# Mutational analysis of a minibinder against a Granulicella lipocalin-like protein

The target was a lipocalin-like domain-containing protein from Granulicella.

Target sequence: MRVSVSLVTVLLIGSATSLADPLPAQLQGTWRIARLIPTTNMGCWDSARAQFLVGTTLTYSPKTLHWQGGDVPLTGIVTRMINENDLKAEFDGDPKPADFAQLQIKQPIVTEVNLQHEDADITGGSTEVPGDSVLLVAPNRILGSACGVYFEAQRVPTPHRPTHK

Starting binder sequence: QSYREIVREFKETLERILAELGDFDNEELKRSAERAIRLMEYFLKNSGNLSEEERRQRFAFLYSRFKKFMRKFKFFLEKLERQ

A model of the two together, with the target as the first chain:
Amino acid sequence: MRVSVSLVTVLLIGSATSLADPLPAQLQGTWRIARLIPTTNMGCWDSARAQFLVGTTLTYSPKTLHWQGGDVPLTGIVTRMINENDLKAEFDGDPKPADFAQLQIKQPIVTEVNLQHEDADITGGSTEVPGDSVLLVAPNRILGSACGVYFEAQRVPTPHRPTHK
Amino acid sequence: QSYREIVREFKETLERILAELGDFDNEELKRSAERAIRLMEYFLKNSGNLSEEERRQRFAFLYSRFKKFMRKFKFFLEKLERQ
């Protein structure tokens, strides 16, 4: 980590660019949490506590994340490509970090999407927001986490073209 | 090595970052650091009253918050470097 950064250096020439990523189109929509994924990393919920996630839905839009406990306004989106070493680095200080094998990721690199937000309590007593960090592993499968507990979610199919009801 | 020593290090890191953030207009990041520091202070004062399993779960929560804060901070720094 840089110790102290005086960050008003040569800033006079930059083009105005968006510094927040757009929501990846692949992530937008509604996903049902299908199962918990056993991993070795530390988590603040045990599997019995985390079971309430299974069967619930996550809905991602450019400005909000919705879980059954409520809507969470997003203040930023950061997308990056990560490999297994990048994932393990997120567990610095954990003697048994999660890895791609545990998560059943066969690709050498996956897309990670971090959804930034103010503290929110939509799980009833925690500032954890389920699915505010996700790995895009297939068009209809994502991996998310809550308090170090990983889960798989599957896309809820979009209804057929709307017809008048 | 102990959870308390690690949480103390997290807190000290956040305190240094919060002091540096005083020069910038990013209230969300400042609030996030301040709340995380308060949670860590509470742990340091009260962890002796927890069972080992409670202590481990509380540590995992604080670790998760520290990790998420560091991602927000890194993103903020990247934005400033592009400006």
């Amino acid at each position: 980590m840089r110790v102290s950064v005086s960050l008003v250096t040569v800033l006079l020439i930059g083009s105005a660019t968006s510094l927040a990523d757009p929501l990846p189109a692949q992530l937008q929509g509604t996903w049902r949490i299908a199962r918990l994924i056993p991993t070795t990393n530390m988590g603040c919920w045990d599997s019995a506590r985390a079971q309430f996630l299974v069967g619930t839905t996550l809905t991602y839009s450019p400005k909000t994340l919705h879980w059954q406990g409520g809507d969470v306004p997003l203040t930023g989106i950061v997308t990056r490509m990560i490999n297994e070493n990048d994932l393990k680095a997120e567990f610095d200080g954990d003697p048994k970090p999660a890895d791609f094998a545990q998560l059943q990721i066969k690709q050498p690199i996956v897309t990670e999407v971090n959804l930034q937000h103010e503290d929110a309590d939509i799980t009833g007593g925690s500032t954890e927001v389920p699915g505010d960090s996700v790995l895009l592993v297939a068009p209809n499968r994502i991996l998310g986490s809550a308090c170090g507990v990983y889960f798989e979610a599957q896309r809820v199919p979009t209804p057929h073209r709307p017809t008048h009801k | 090595q102990s959870y308390r020593e690690i949480v103390r290090e997290f807190k000290e890191t956040l305190e240094r970052i919060l002091a540096e953030l005083g020069d910038f207009d990013n209230e969300e990041l400042k609030r996030s650091a301040e709340r995380a520091i308060r949670l860590m202070e509470y742990f340091l004062k009260n962890s002796g009253n927890l069972s080992e399993e409670e202590r481990r779960q509380r540590f995992a929560f604080l670790y998760s918050r520290f990790k998420k804060f560091m991602r927000k901070f890194k993103f903020f720094l990247e934005k400033l470097e592009r400006q």

All structures and effects on binding were predicted by computer rather than measured.

(1) The first trial applied A60->I/F61->Y/F73->Y to helix 3 of the starting binder, the initial template. A60 lay against target M42, G43 and C44, F61 met target C44 and C147, and F73 had no consistent partner. The combination was predicted to diminish binding and was dropped. In a shifted pose, I60 and binder F59 both lost M42, while Y61 only grazed target C44 and T127. The larger isoleucine may have crowded a close-fitting patch, although its effect was not isolated.

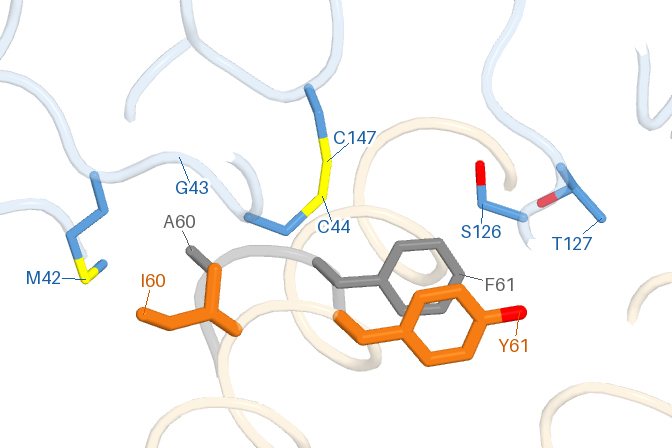
A60->I/F61->Y with target M42, G43, C44, S126, T127 and C147, showing old side chains in gray, new ones in orange and target residues in blue. Throughout, dashed lines are the polar contacts of just the one model drawn; only those that persist from model to model count as bonds in the text.

(2) I17->N changed a helix 1 residue with no regular hold on the target. The calculation disfavored it, and the template stood. N17 also stayed out of the interface, but the binder moved and its E28 no longer rested against target T75. A polar replacement for isoleucine may have disturbed the packing of the binder's own helices.

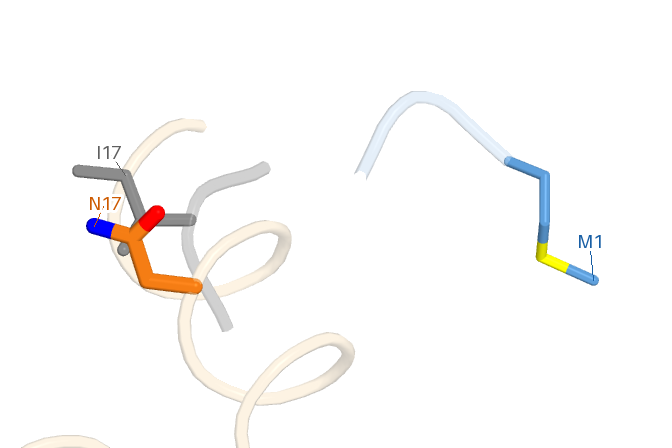
I17->N with target M1.

(3) The next trial combined E28->D/K79->I/R82->K. In helix 2, E28 hydrogen-bonded to target T75 and lay against the similarly charged target E118. In helix 3, K79 touched target L19 and R82 had no lasting contact. The set was predicted to be harmful and was discarded. D28 lost T75 but remained beside E118, I79 left L19, and the shifted pose lacked the salt bridge from binder R35 to target D119. Shortening the acid plausibly kept a repulsion while sacrificing a hydrogen bond, though the other mutations may have contributed.

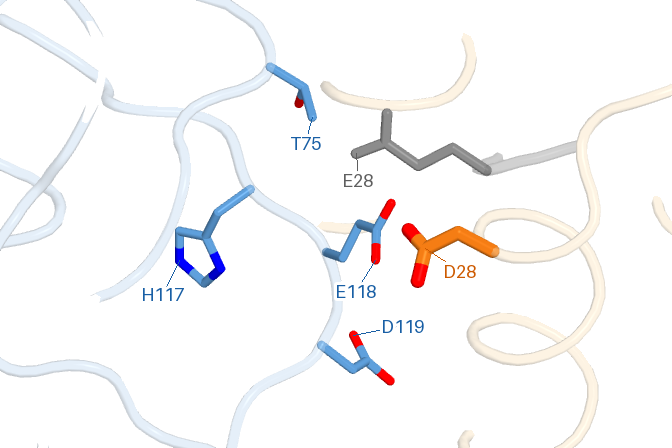
E28->D with target T75, H117, E118 and D119.

(4) R71->K altered a helix 3 arginine that formed salt bridges with target E90 and E112, hydrogen-bonded to target N114 and sat near the positive target R80. The mutation was predicted to boost binding greatly and entered the template. K71 kept those salt bridges and the N114 bond, and added a hydrogen bond to target S133. As the pose adjusted, binder F75 gained target R80 and N114, while some packing against target G43, D92 and Q116 was lost. The compact charged tip of lysine probably suited this acidic site better than the broad guanidinium group.

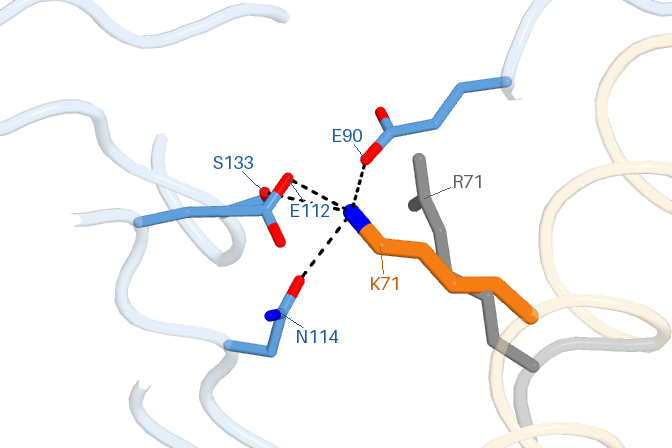
R71->K with target E90, E112, N114 and S133.

(5) F75->L replaced the helix 3 ring lying against target V78, R80 and N114. Predicted binding was essentially unchanged, and F75 was retained. Leucine reached the same residues, suggesting that hydrophobic bulk sufficed without an aromatic ring.

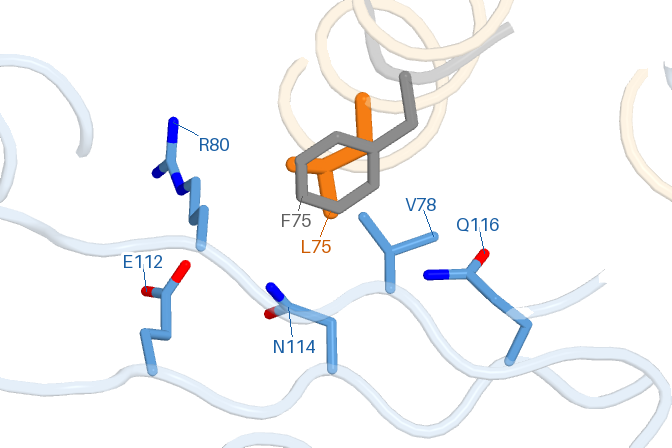
F75->L with target V78, R80, E112, N114 and Q116.

(6) K72->W exchanged a helix 3 lysine that hydrogen-bonded to the backbone of target H117. This variant was favored by the calculation and became the template. The tryptophan spread across target L19, V78, N114, L115 and Q116, and a change in pose brought binder D25, F75 and K79 against target A16, L19 and T17, respectively. Burying a broad, partly nonpolar surface apparently outweighed the lost hydrogen bond.

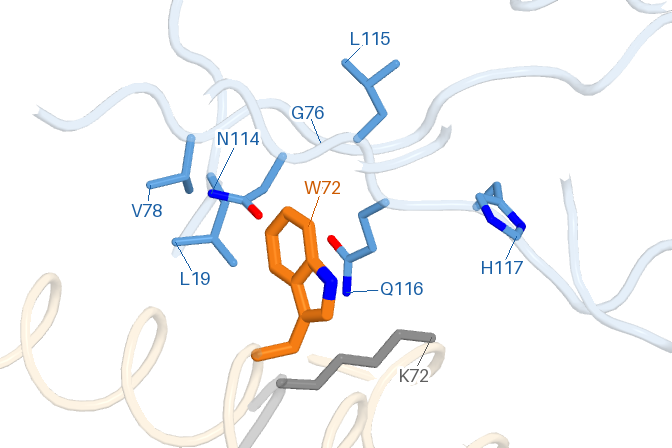
K72->W with target L19, V78, N114, L115, Q116 and H117.

(7) L21->F enlarged a helix 1 residue outside the interface. It was predicted to be harmless but offered no gain, so L21 stayed. F21 found no target partner either. Binder K74 moved away from the like-charged target R80, and binder F75 lost target L19, changes that may have been minor or offsetting.

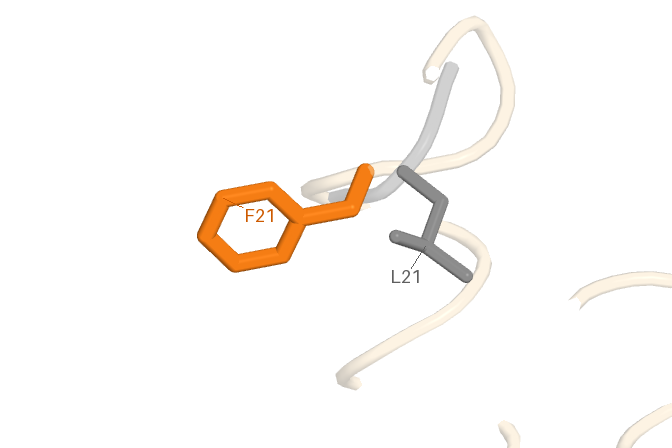
L21->F, with the old binder superimposed on the new pose and no target residue near enough to draw.

(8) R65->M removed a helix 3 arginine that formed a salt bridge with target D119 and a hydrogen bond with target T127. The calculation disfavored the mutation, and R65 was kept. Methionine engaged neither residue, although binder K71 gained packing against target E90. A long but uncharged side chain seemingly could not replace these polar interactions.

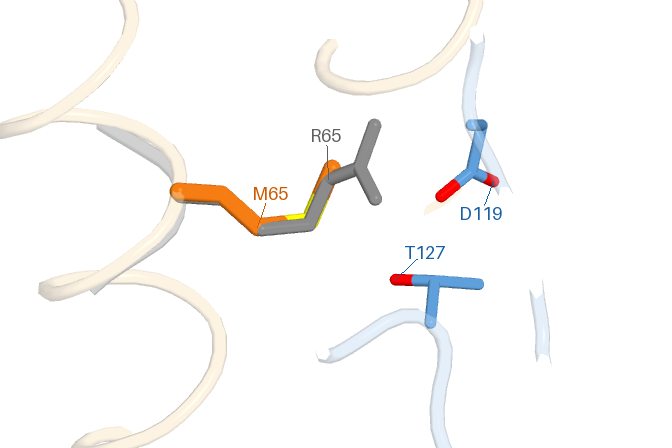
R65->M with target D119 and T127.

(9) T13->S/F61->W/L77->F spanned helices 1 and 3. T13 brushed target V5 and L7, F61 rested on target C44, and L77 touched target V10. Together the mutations were predicted to be neutral, and none was adopted. W61 kept C44, whereas S13 and F77 made no persistent contacts and binder D25 lost target A16. These contacts near the target's N terminus therefore appeared to contribute little.

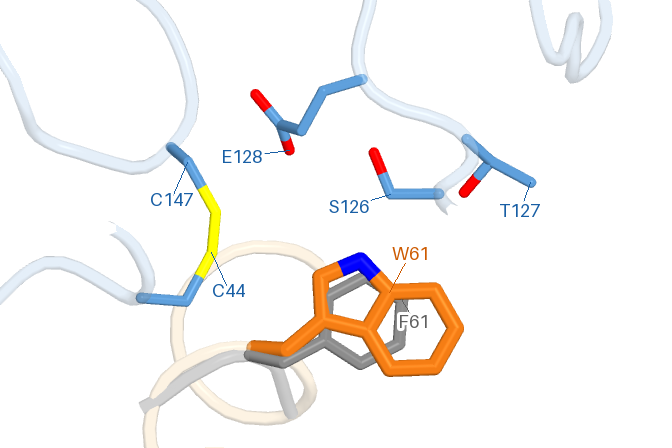
F61->W with target C44, S126, T127, E128 and C147.

(10) N26->K changed a residue in the loop before helix 2 that had no stable partner on the target. It was predicted to diminish binding sharply and was rejected. The variant could not be placed reliably on the target, so contacts did not explain the result. The added positive charge or an altered loop shape may have been responsible.

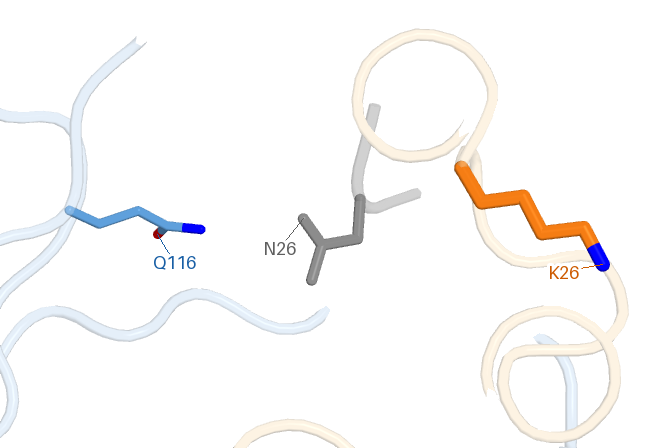
N26->K with target Q116, the variant superimposed on the template's pose.

(11) F61->L placed a smaller side chain at the helix 3 position touching target C44. The calculation was indifferent to it, and the template was unchanged. L61 still met C44, although the binder shifted and its D25 and F75 lost target A16 and L19. Together with trial 9, this suggested that the site accepted hydrophobic residues of quite different sizes.

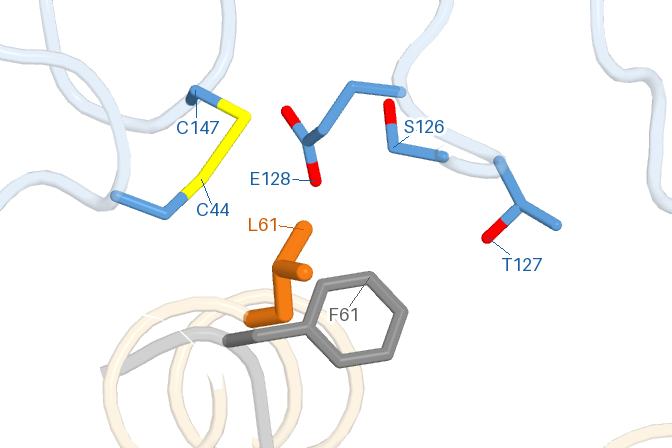
F61->L with target C44, S126, T127, E128 and C147.

(12) N26->Q/E28->V/S64->H altered the loop and helices 2 and 3. N26 lacked a regular partner, and S64 hydrogen-bonded to target E128. E28 lay against target T75, Q116 and E118, hydrogen-bonding to T75 and the E118 backbone but sitting near that residue's negative charge. The set was predicted to be helpful and was carried forward.

In the adjusted pose, V28 kept the same neighbors without the charge. H64 hydrogen-bonded to the backbone of target M42 and nestled against target C147 and G148, binder F61 regained C147, and Q26 lightly touched target L19. Relief of repulsion and fuller packing were both plausible causes, but no mutation could be credited alone. Glutamine's acceptance here suggested that position 26 did not strictly require asparagine.

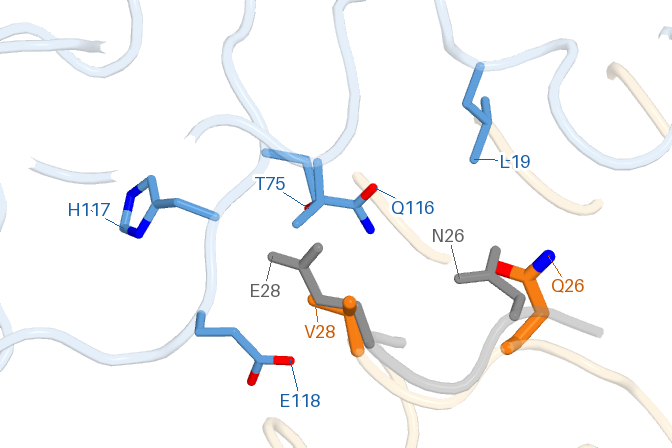
N26->Q/E28->V with target L19, T75, Q116, H117 and E118.

(13) R35->F replaced the helix 2 arginine that formed a salt bridge with target D119. The mutation was predicted to be very harmful, and R35 remained. No dependable model of the complex emerged, leaving the new contacts unknown. As in trial 8, depriving D119 of a positive partner was a likely cause.

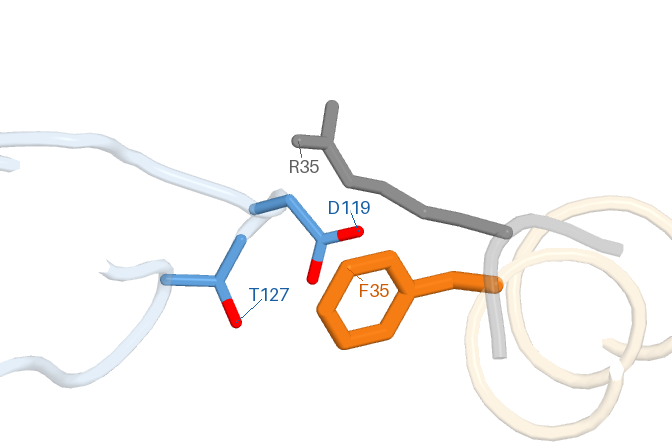
R35->F with target D119 and T127, the variant superimposed on the template's pose.

(14) Q57->F changed a helix 3 glutamine that hydrogen-bonded to target R49. The calculation neither favored nor disfavored it, so Q57 was kept. The ring settled against target C44, W45 and D46, apparently trading a polar contact for packing of similar value.

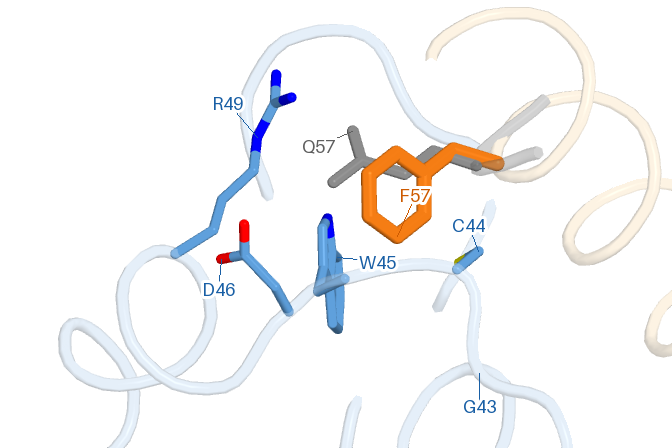
Q57->F with target G43, C44, W45, D46 and R49.

(15) F59->W enlarged the helix 3 ring resting on target M42. Little change in binding was predicted, and the mutation was not retained. W59 likewise touched only M42, so its extra surface seemed to go unused.

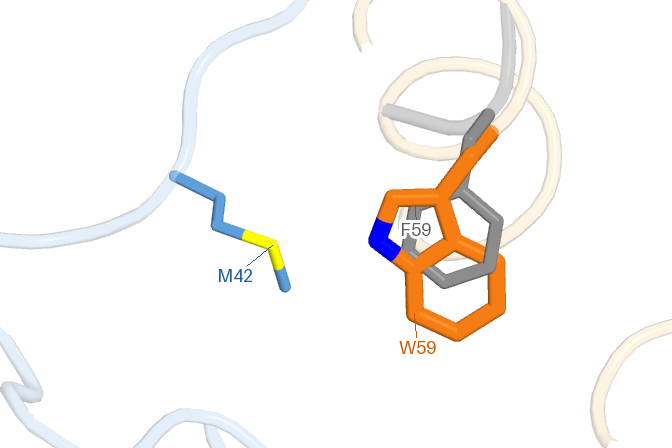
F59->W with target M42.

The best design was the template from trial 12, which carried N26->Q/E28->V/S64->H/R71->K/K72->W. It was strongly favored over the starting binder by the calculation, and its interface was modelled with confidence.

Final binder sequence: QSYREIVREFKETLERILAELGDFDQEVLKRSAERAIRLMEYFLKNSGNLSEEERRQRFAFLYHRFKKFMKWFKFFLEKLERQ

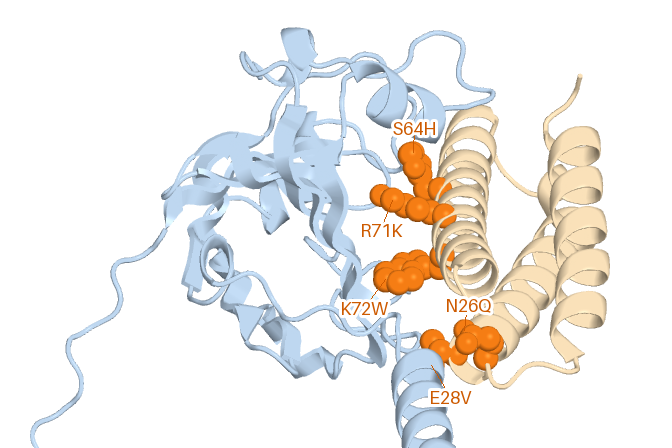
The final complex, with the target in pale blue, the binder in pale orange and side chains differing from the start as orange spheres.

Overall, the predictions favored an interface carried by helix 3 and supported by helix 2, with positive side chains facing the target's acids. Binder R35 and R65 paired with target D119, R31 with target E118, and K68 with target E128 and D132. At position 71, facing target E90 and E112, lysine was much preferred to arginine.

For packing, the predictions favored tryptophan at binder position 72 and accepted phenylalanine or leucine at 75, both beside target V78 and N114. Binder F59, A60, F61 and Y63 covered the patch around target M42 and C44, where larger rings brought no gain. Valine at 28 and histidine at 64 were favored as a set with glutamine at 26. The calculations argued against removing either arginine at target D119 and against asparagine at binder position 17 or lysine at 26. Less certainly, they also argued against a bulky residue at 60 or a shortened acid at 28.